Designing an antibody Fv against a ferredoxin

The target was a ferredoxin from Oceanidesulfovibrio, or possibly one domain of it. Ferredoxins are small iron-sulfur proteins that carry electrons.

Target sequence: MSKKRVSFSPGGCKMCEACVSLAPECFEIDQDTGMLMQKIEYVDEDLARELCAYCPEDCIEMEDVVEE

Starting Fv: VH: QVQLVETGGGLVQPGGSLRLSCEASEITFSKYVMTWVRQAPGKGLEWVSLISPDGWTLLSDSLKGRFTVSRDNSKNTMNLEMNSLRAGDTAVYYCARGLGGRFSAFDVWGQGTTVTVSS VL: AIQLTQSPSSLSASVGDRVTITCQATHDKVYILNWYQQKPGKAPKLLIYDITTLYTGVPSRFSGSGFGTTFTFTISSLQPEDIATYFCHQVHNRHNIFGPGTKVEIK

In silico complex, binder last:
């Protein structure tokens, strides 16, 4: 199973909450600040691809995990 | 053996409204993304909407304001409310399920229900 | 506007021929690209997802490949039951987009 590292760049985020719906284990809304937070950065490749495809502002990027 | 069955199609006049339903045969319906895809006679596939397990919805930009998608997980159903119907909405409407809960690949499809908008 | 194109729009080939269909995206960084088969009067069937992954139960004569903006669907040896229209499918900026379809016929 291929893992990918997912990074989130909040500067363009429009708070559409697609990523929270797709991956509630990886993203949540911080109740104290009202901002989107990334909880987990390593995910299966299929989930990483969907996170990138469903972000309307390209705030989510994926990259290969280095074995060493 | 998951089966999806669409109902609610029919003949409607322009400006009218129609409600489509998609019923799933499997109790785990609540775990899956569901989608509506339509196909006008002799034309290709056009995505209409999707709805996540927790009720997050997404509609095609051209249909916002006229169509609404919803689900009732206790009844294993997804619905499409269609308002202000036009001739261009004439199509077979399919419901489909996301493969393994995916938002992006649809592995189980219903047989479709036909909507005809004509005076 | 986000679009997918497919070429050819139709083709006719003999049983046993290799058939290749191309899907072209208008944007690079395509993360999701799938292929569906649709026979007349029937719902679509998923064949390939995530560019290259064969859906369960799909014969190994079907394959997908591609990178960048160009994606290829291949039937290595066309069979009579493969008469259908084939659609590519992309998700980009939360829009689900289908290609216009390629009709495959037997000579």
């Amino acid at each position: 199973m291929s893992k990918k590292r997912v990074s989130f760049s909040p500067g363009g985020c429009k708070m559409c909450e697609a990523c929270v719906s797709l991956a509630p284990e990886c993203f949540e809304i911080d109740q104290d600040t009202g901002m989107l937070m990334q909880k987990i950065e390593y995910v299966d490749e299929d989930l990483a691809r969907e996170l990138c495809a469903y972000c309307p502002e390209d705030c989510i990027e994926m990259e290969d995990v280095v074995e060493e | 053996q998951v089966q999806l069955v669409e109902t609610g199609g029919g003949l409607v006049q322009p400006g009218g409204s129609l409600r489509l339903s998609c019923e799933a045969s499997e109790i785990t319906f609540s775990k899956y993304v569901m989608t509506w895809v339509r196909q006008a006679p002799g034309k290709g596939l056009e995505w209409v909407s999707l709805i996540s397990p927790d009720g997050w919805t997404l509609l095609s930009d051209s249909l916002k304001g006229r169509f609404t998608v919803s689900r009732d997980n206790s009844k294993n159903t997804m619905n499409l409310e269609m308002n202000s119907l036009r001739a261009g909405d004439t199509a077979v409407y399919y419901c489909a399920r996301g493969l393994g809960g995916r938002f992006s690949a649809f592995d189980v499809w219903g047989q479709g229900t036909t909507v005809t908008v004509s005076s | 506007a986000i679009q997918l194109t497919q070429s050819p729009s139709s083709l006719s080939a003999s049983v046993g021929d290799r058939v290749t269909i191309t899907c072209q995206a208008t944007h690079d960084k395509v993360y999701i690209l799938n292929w569906y088969q649709q026979k007349p009067g029937k719902a679509p069937k998923l064949l390939i997802y995530d560019i290259t992954t064969l859906y369960t139960g799909v014969p190994s004569r079907f394959s997908g490949s591609g990178f960048g903006t160009t994606f290829t669907f291949t039937i290595s040896s066309l069979q009579p039951e493969d008469i259908a229209t084939y659609f590519c499918h992309q998700v980009h900026n939360r829009h689900n987009i289908f290609g216009p379809g390629t009709k495959v016929e037997i000579k």

The site centred on the helical stretch from Asp46 to Tyr54, flanked by Ala18, Ser21 and Leu22, by loop residues including Glu25, Pro56 and Asp58, and by Glu61 and Met62 on a strand. Binder residues are labelled heavy or light, and all others are the target's. Numbering runs sequentially along each chain and follows no antibody scheme.

Every structure and binding verdict here came from computation, with no experiment behind it. Each candidate was built from, and compared with, the best design so far, called the reference.

1. Heavy W56H/F103T gave a far poorer predicted binder. Heavy Trp56 in CDR-H2 had lain against Ala18 and Ser21 and hydrogen-bonded to the Cys16 backbone, while heavy Phe103 in CDR-H3 had covered Leu22 and Tyr54. The candidate could not be placed reliably. Smaller, more polar side chains probably buried too little surface, though neither change could be blamed separately.

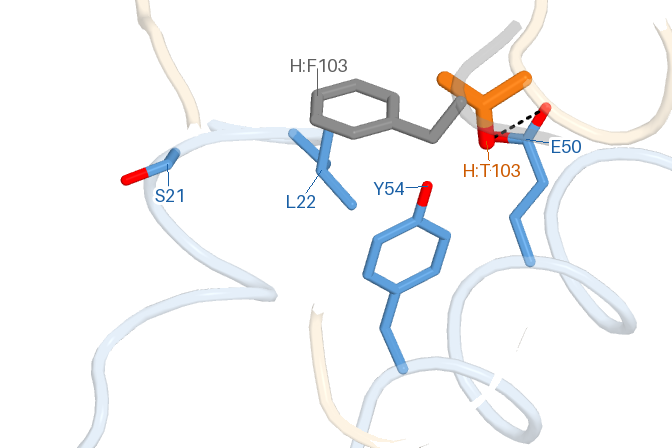
Heavy F103T beside Ser21, Leu22, Glu50 and Tyr54, with the old side chain gray, the new one orange and target residues blue. These views use one predicted model apiece and draw its polar contacts as dashes; the text goes by what most predictions agree on, which may be fewer bonds.

2. With light I32L, the candidate was an essentially unchanged predicted binder. Leucine rested against Arg49 and Glu50 just as isoleucine had, so this CDR-L1 position seemed to accept either shape. The starting design remained the reference.

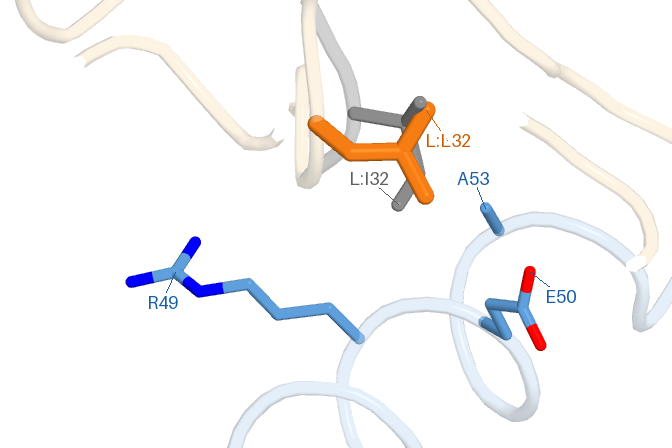
Light I32L near Arg49, Glu50 and Ala53.

3. Heavy G101R with light N93R produced a better predicted binder, which became the reference. Heavy Gly101 had made no lasting contact, whereas the arginine formed a salt bridge with Glu25. Light Arg93 in CDR-L3 kept the asparagine's backbone hydrogen bond to Ala53 and its contact with Pro56, and added a salt bridge to Asp58. Long cationic side chains plausibly suited these acidic edges, but their separate contributions were unknown.

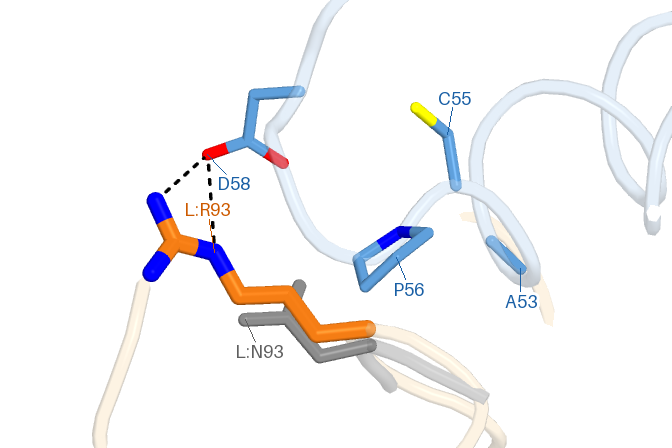
Light N93R with Ala53, Cys55, Pro56 and Asp58.

4. The light Y31W/R94Y candidate was a much poorer predicted binder. Light Tyr31 had nestled among Arg49, Cys52, Ala53 and Met62. Light Arg94 had met Tyr54 and Pro56 and made a backbone hydrogen bond with Ala53. No dependable binding geometry emerged, perhaps because one or both new rings did not fit.

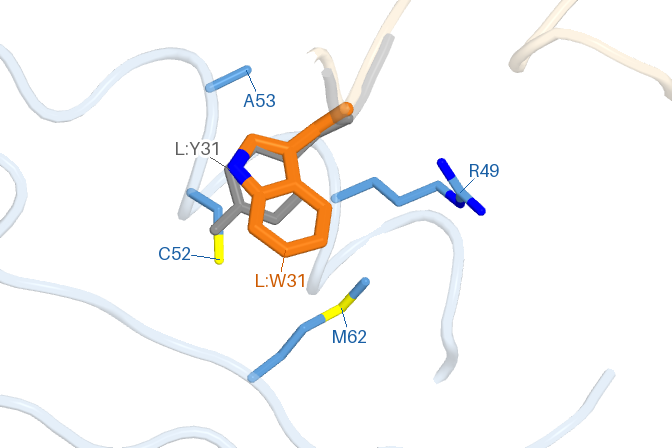
Light Y31W among Arg49, Cys52, Ala53 and Met62.

5. Combining heavy F103I with light I51K made a poorer predicted binder. Heavy Ile103 kept the backbone hydrogen bonds to Glu50 and Tyr54 and still reached Leu22, but lost Ser21. Light Lys51 in CDR-L2 put a positive charge beside Arg49, which the isoleucine had only grazed. Hydrogen bonds from heavy Ser52 and heavy Trp56 also disappeared. Repulsion, loss of the ring or both may have outweighed a new salt bridge from light Lys29 to Glu61.

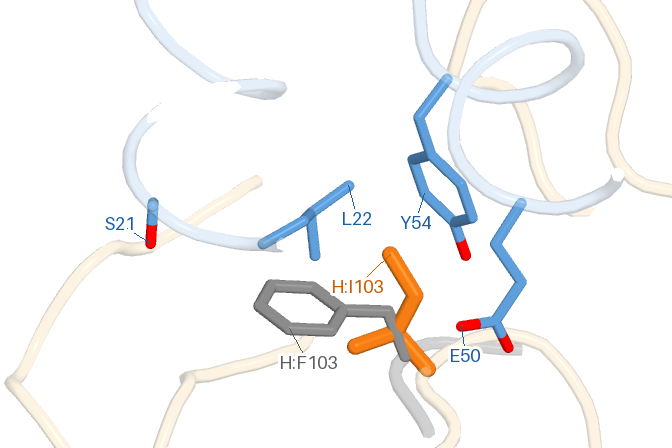
Heavy F103I beside Ser21, Leu22, Glu50 and Tyr54.

6. Light K29R left the candidate neither a better nor a poorer predicted binder, and was not kept. The charge was conserved, and neither side chain held a persistent contact with the target.

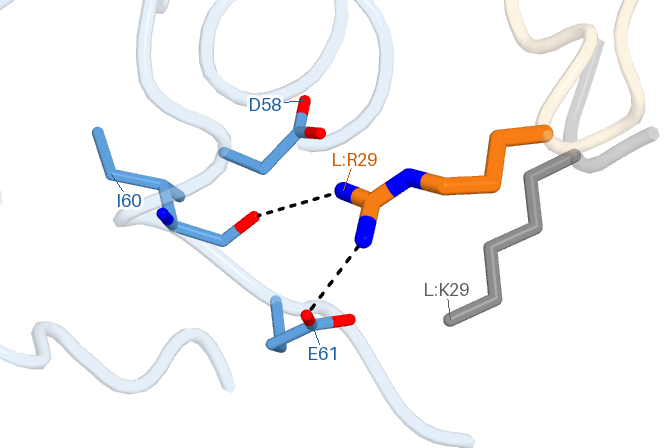
Light K29R near Asp58, Ile60 and Glu61.

7. A better predicted binder came from light K29R/H92V/R94N, and all three changes were carried forward. Light Arg29 just brushed Glu61, light Val92 stayed at the margin of Ala53, and light Asn94 reproduced the arginine's contacts with Ala53, Tyr54 and Pro56. The contacts did not explain the gain. Since light K29R alone had been neutral, at least one CDR-L3 change probably contributed.

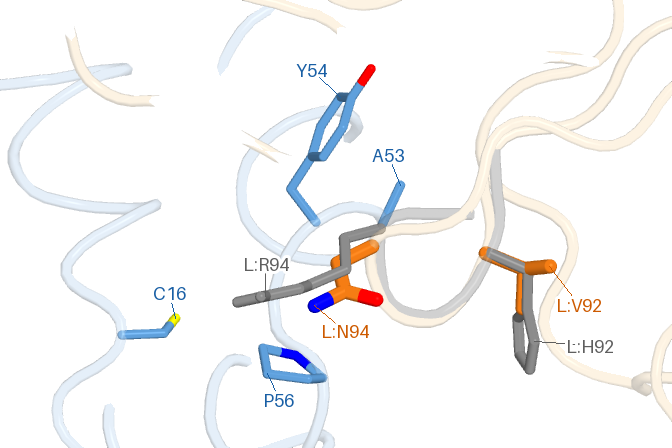
Light R94N and H92V with Cys16, Ala53, Tyr54 and Pro56.

8. Heavy S104T yielded a poorer predicted binder. Heavy Ser104 in CDR-H3 had hydrogen-bonded to Glu50 through both its hydroxyl and its backbone. Threonine kept the side-chain bond and touched Tyr54, but lost the backbone bond, while heavy Ser52 and heavy Phe103 let go of Ser21. One extra methyl group was apparently enough to shift the loop.

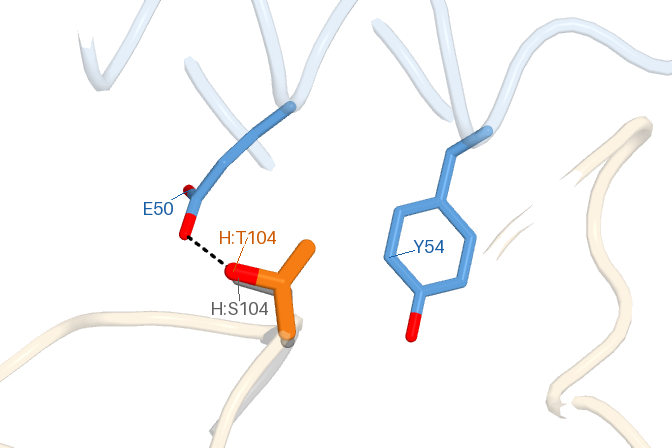
Heavy S104T next to Glu50 and Tyr54.

9. Heavy S104W together with light Y31L/N94Q gave a far poorer predicted binder. The original residues had all engaged the central helix, and the candidate found no trustworthy placement. Tryptophan may have crowded Glu50, leucine may have underfilled the space by Met62, or glutamine may have fitted badly near Pro56. These possibilities could not be separated.

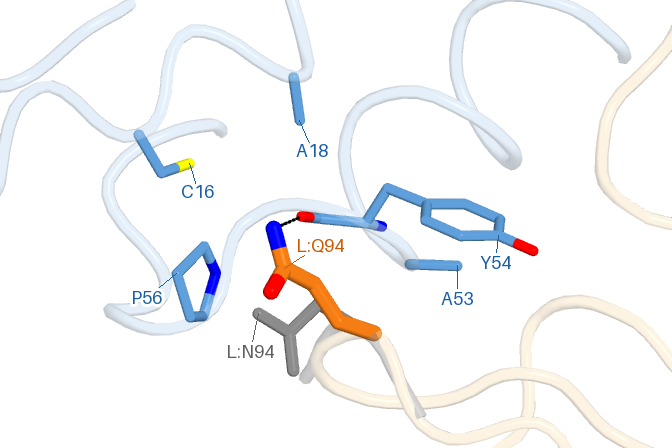
Light N94Q with Cys16, Ala18, Ala53, Tyr54 and Pro56.

10. With heavy S104Y and light Y31W, the candidate was a much poorer predicted binder. Light Trp31 preserved the tyrosine's contacts, whereas heavy Tyr104 leaned on Asp46 and Glu50 without serine's hydrogen bonds. That made the heavy change the likelier cause, in keeping with every replacement tried there, although light Y31W was not tested alone.

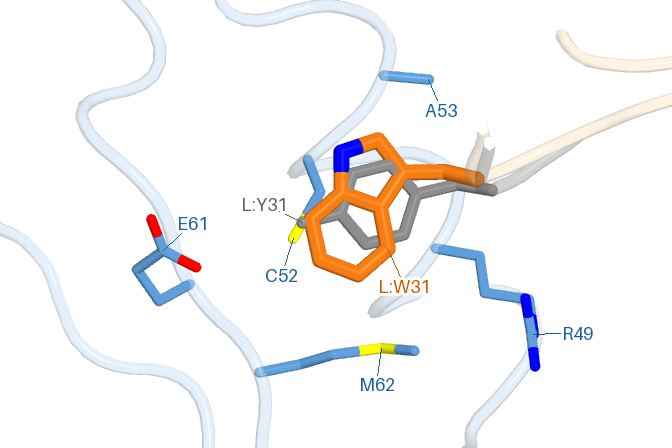
Light Y31W among Arg49, Cys52, Ala53, Glu61 and Met62.

11. Heavy F103S resulted in a poorer predicted binder. Serine retained the backbone bonds and added a hydrogen bond to Glu50, but no longer reached Ser21 or Leu22. Neighbouring heavy Ser104 lost its own hydrogen bonds to Glu50. The ring seemed to matter both for covering hydrophobic surface and for positioning the loop.

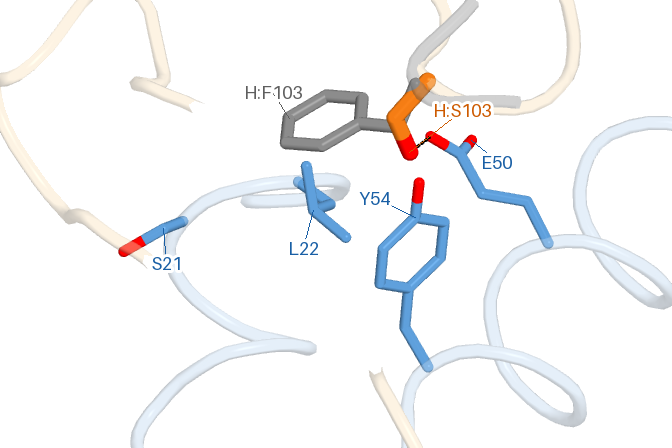
Heavy F103S beside Ser21, Leu22, Glu50 and Tyr54.

12. Light N94I was a far poorer predicted binder. Asparagine had sat against Tyr54 and Pro56 with its backbone bonded to Ala53, but with isoleucine the complex could not be modelled with confidence. Because arginine had also been accommodated, size alone was an unlikely cause. Branching close to the backbone, or the loss of polarity, may have upset CDR-L3.

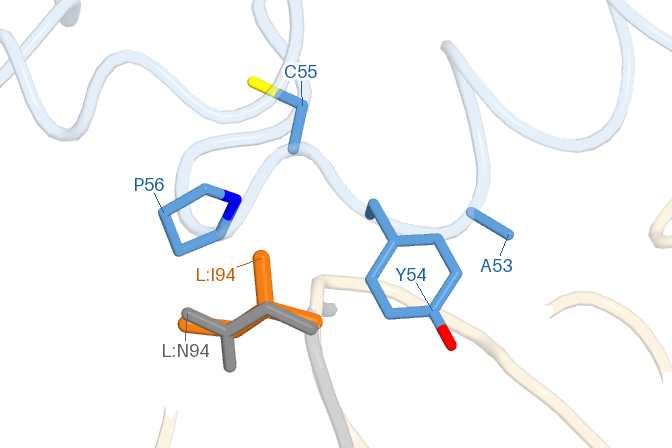
Light N94I laid onto the earlier design's pose, with Ala53, Tyr54, Cys55 and Pro56.

13. Heavy D54Q plus light I32K/V91I made a poorer predicted binder. Light Lys32 stayed against Arg49 and gained a salt bridge to Asp46, and light Ile91 met Ala53 and Tyr54 as valine had. Heavy Gln54 lost the aspartate's faint contact with Ser21, from which heavy Ser52 and heavy Phe103 also withdrew. Light Asp50 came close to the like-charged Asp46. These costs may have outweighed the new bridge, but no single change was isolated.

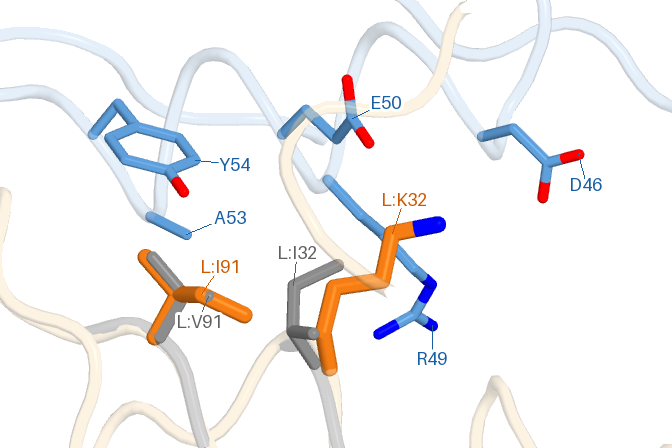
Light I32K and V91I with Asp46, Arg49, Glu50, Ala53 and Tyr54.

14. The charge reversal light D50K gave a poorer predicted binder. The aspartate in CDR-L2 had only skimmed Asp46, and lysine formed a salt bridge with it. However, heavy Arg102 lost its own bridge to Asp46, and heavy Phe103 lost Ser21. The lysine seemed to exchange one ion pair for another while disturbing CDR-H3.

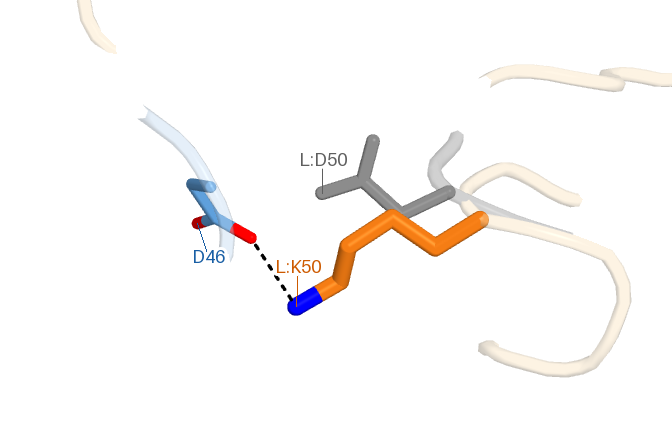
Light D50K next to Asp46.

15. Heavy A105V produced a better predicted binder and became the reference. Neither alanine nor valine had a lasting target contact. Nearby heavy Arg101, however, regained a Glu25 salt bridge that had lapsed, hydrogen-bonded to the Leu22 backbone and lay against Leu47. Heavy Arg102 gave up its bridge to Asp46. Valine probably acted indirectly, by shaping CDR-H3.

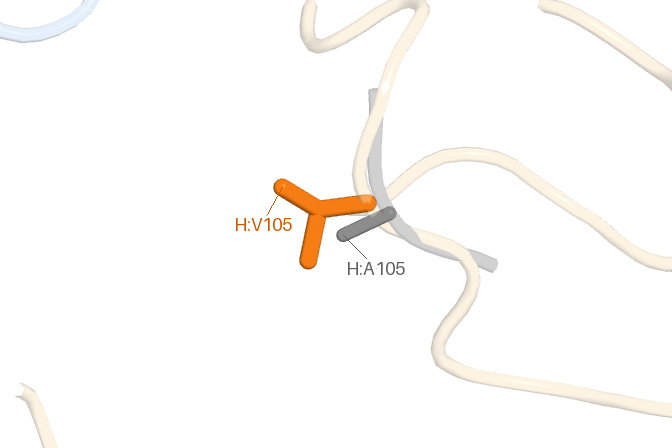
Heavy A105V, with no target residue close enough to be drawn.

16. Light H27F was about as good a predicted binder as the reference, and was not retained. Histidine had scarcely reached Asp58, and phenylalanine made no consistent contact, so this edge of CDR-L1 appeared to contribute little.

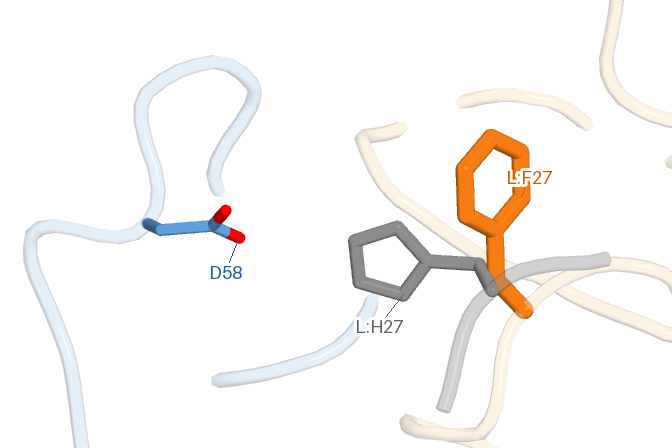
Light H27F near Asp58.

The best design overall was candidate 15, carrying heavy G101R/A105V and light K29R/H92V/N93R/R94N. It was a far better predicted binder than the start, although its interface was modelled with only moderate confidence.

Final Fv: VH: QVQLVETGGGLVQPGGSLRLSCEASEITFSKYVMTWVRQAPGKGLEWVSLISPDGWTLLSDSLKGRFTVSRDNSKNTMNLEMNSLRAGDTAVYYCARGLGRRFSVFDVWGQGTTVTVSS VL: AIQLTQSPSSLSASVGDRVTITCQATHDRVYILNWYQQKPGKAPKLLIYDITTLYTGVPSRFSGSGFGTTFTFTISSLQPEDIATYFCHQVVRNHNIFGPGTKVEIK

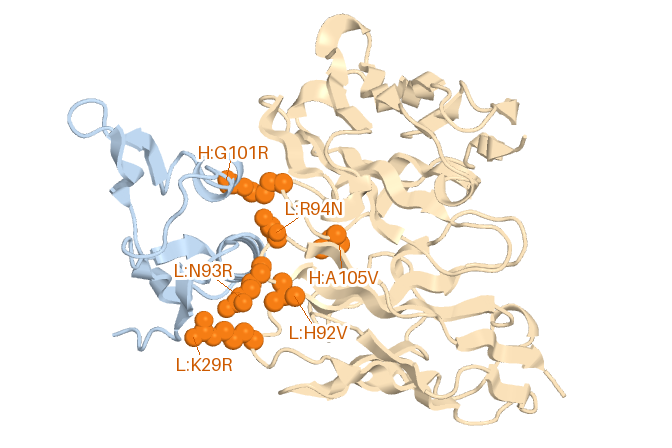
The whole final complex, with the target pale blue, the binder pale orange and side chains that differ from the start as orange spheres.

For this target, the predictions favored a close fit around the central helix: an aromatic ring at heavy 103 over Leu22 and Tyr54, a small serine at heavy 104 bonded to Glu50, and asparagine, or earlier arginine, at light 94 beside Pro56. Heavy Trp56 on Ala18 and Ser21 and light Tyr31 by Met62 also carried the interface, though neither was varied alone.

Around that core, the predictions favored arginines facing acidic residues, with heavy 101 reaching Glu25, light 93 reaching Asp58 and, in the final model, light 29 reaching Asp58 and Glu61. Valine at heavy 105 appeared to support this arrangement. They argued against enlarging heavy 104, removing the ring at heavy 103 or placing isoleucine at light 94. Lysines near Asp46 and Arg49 also appeared only in poorer predicted binders, so a new salt bridge was of doubtful value when it disturbed existing contacts.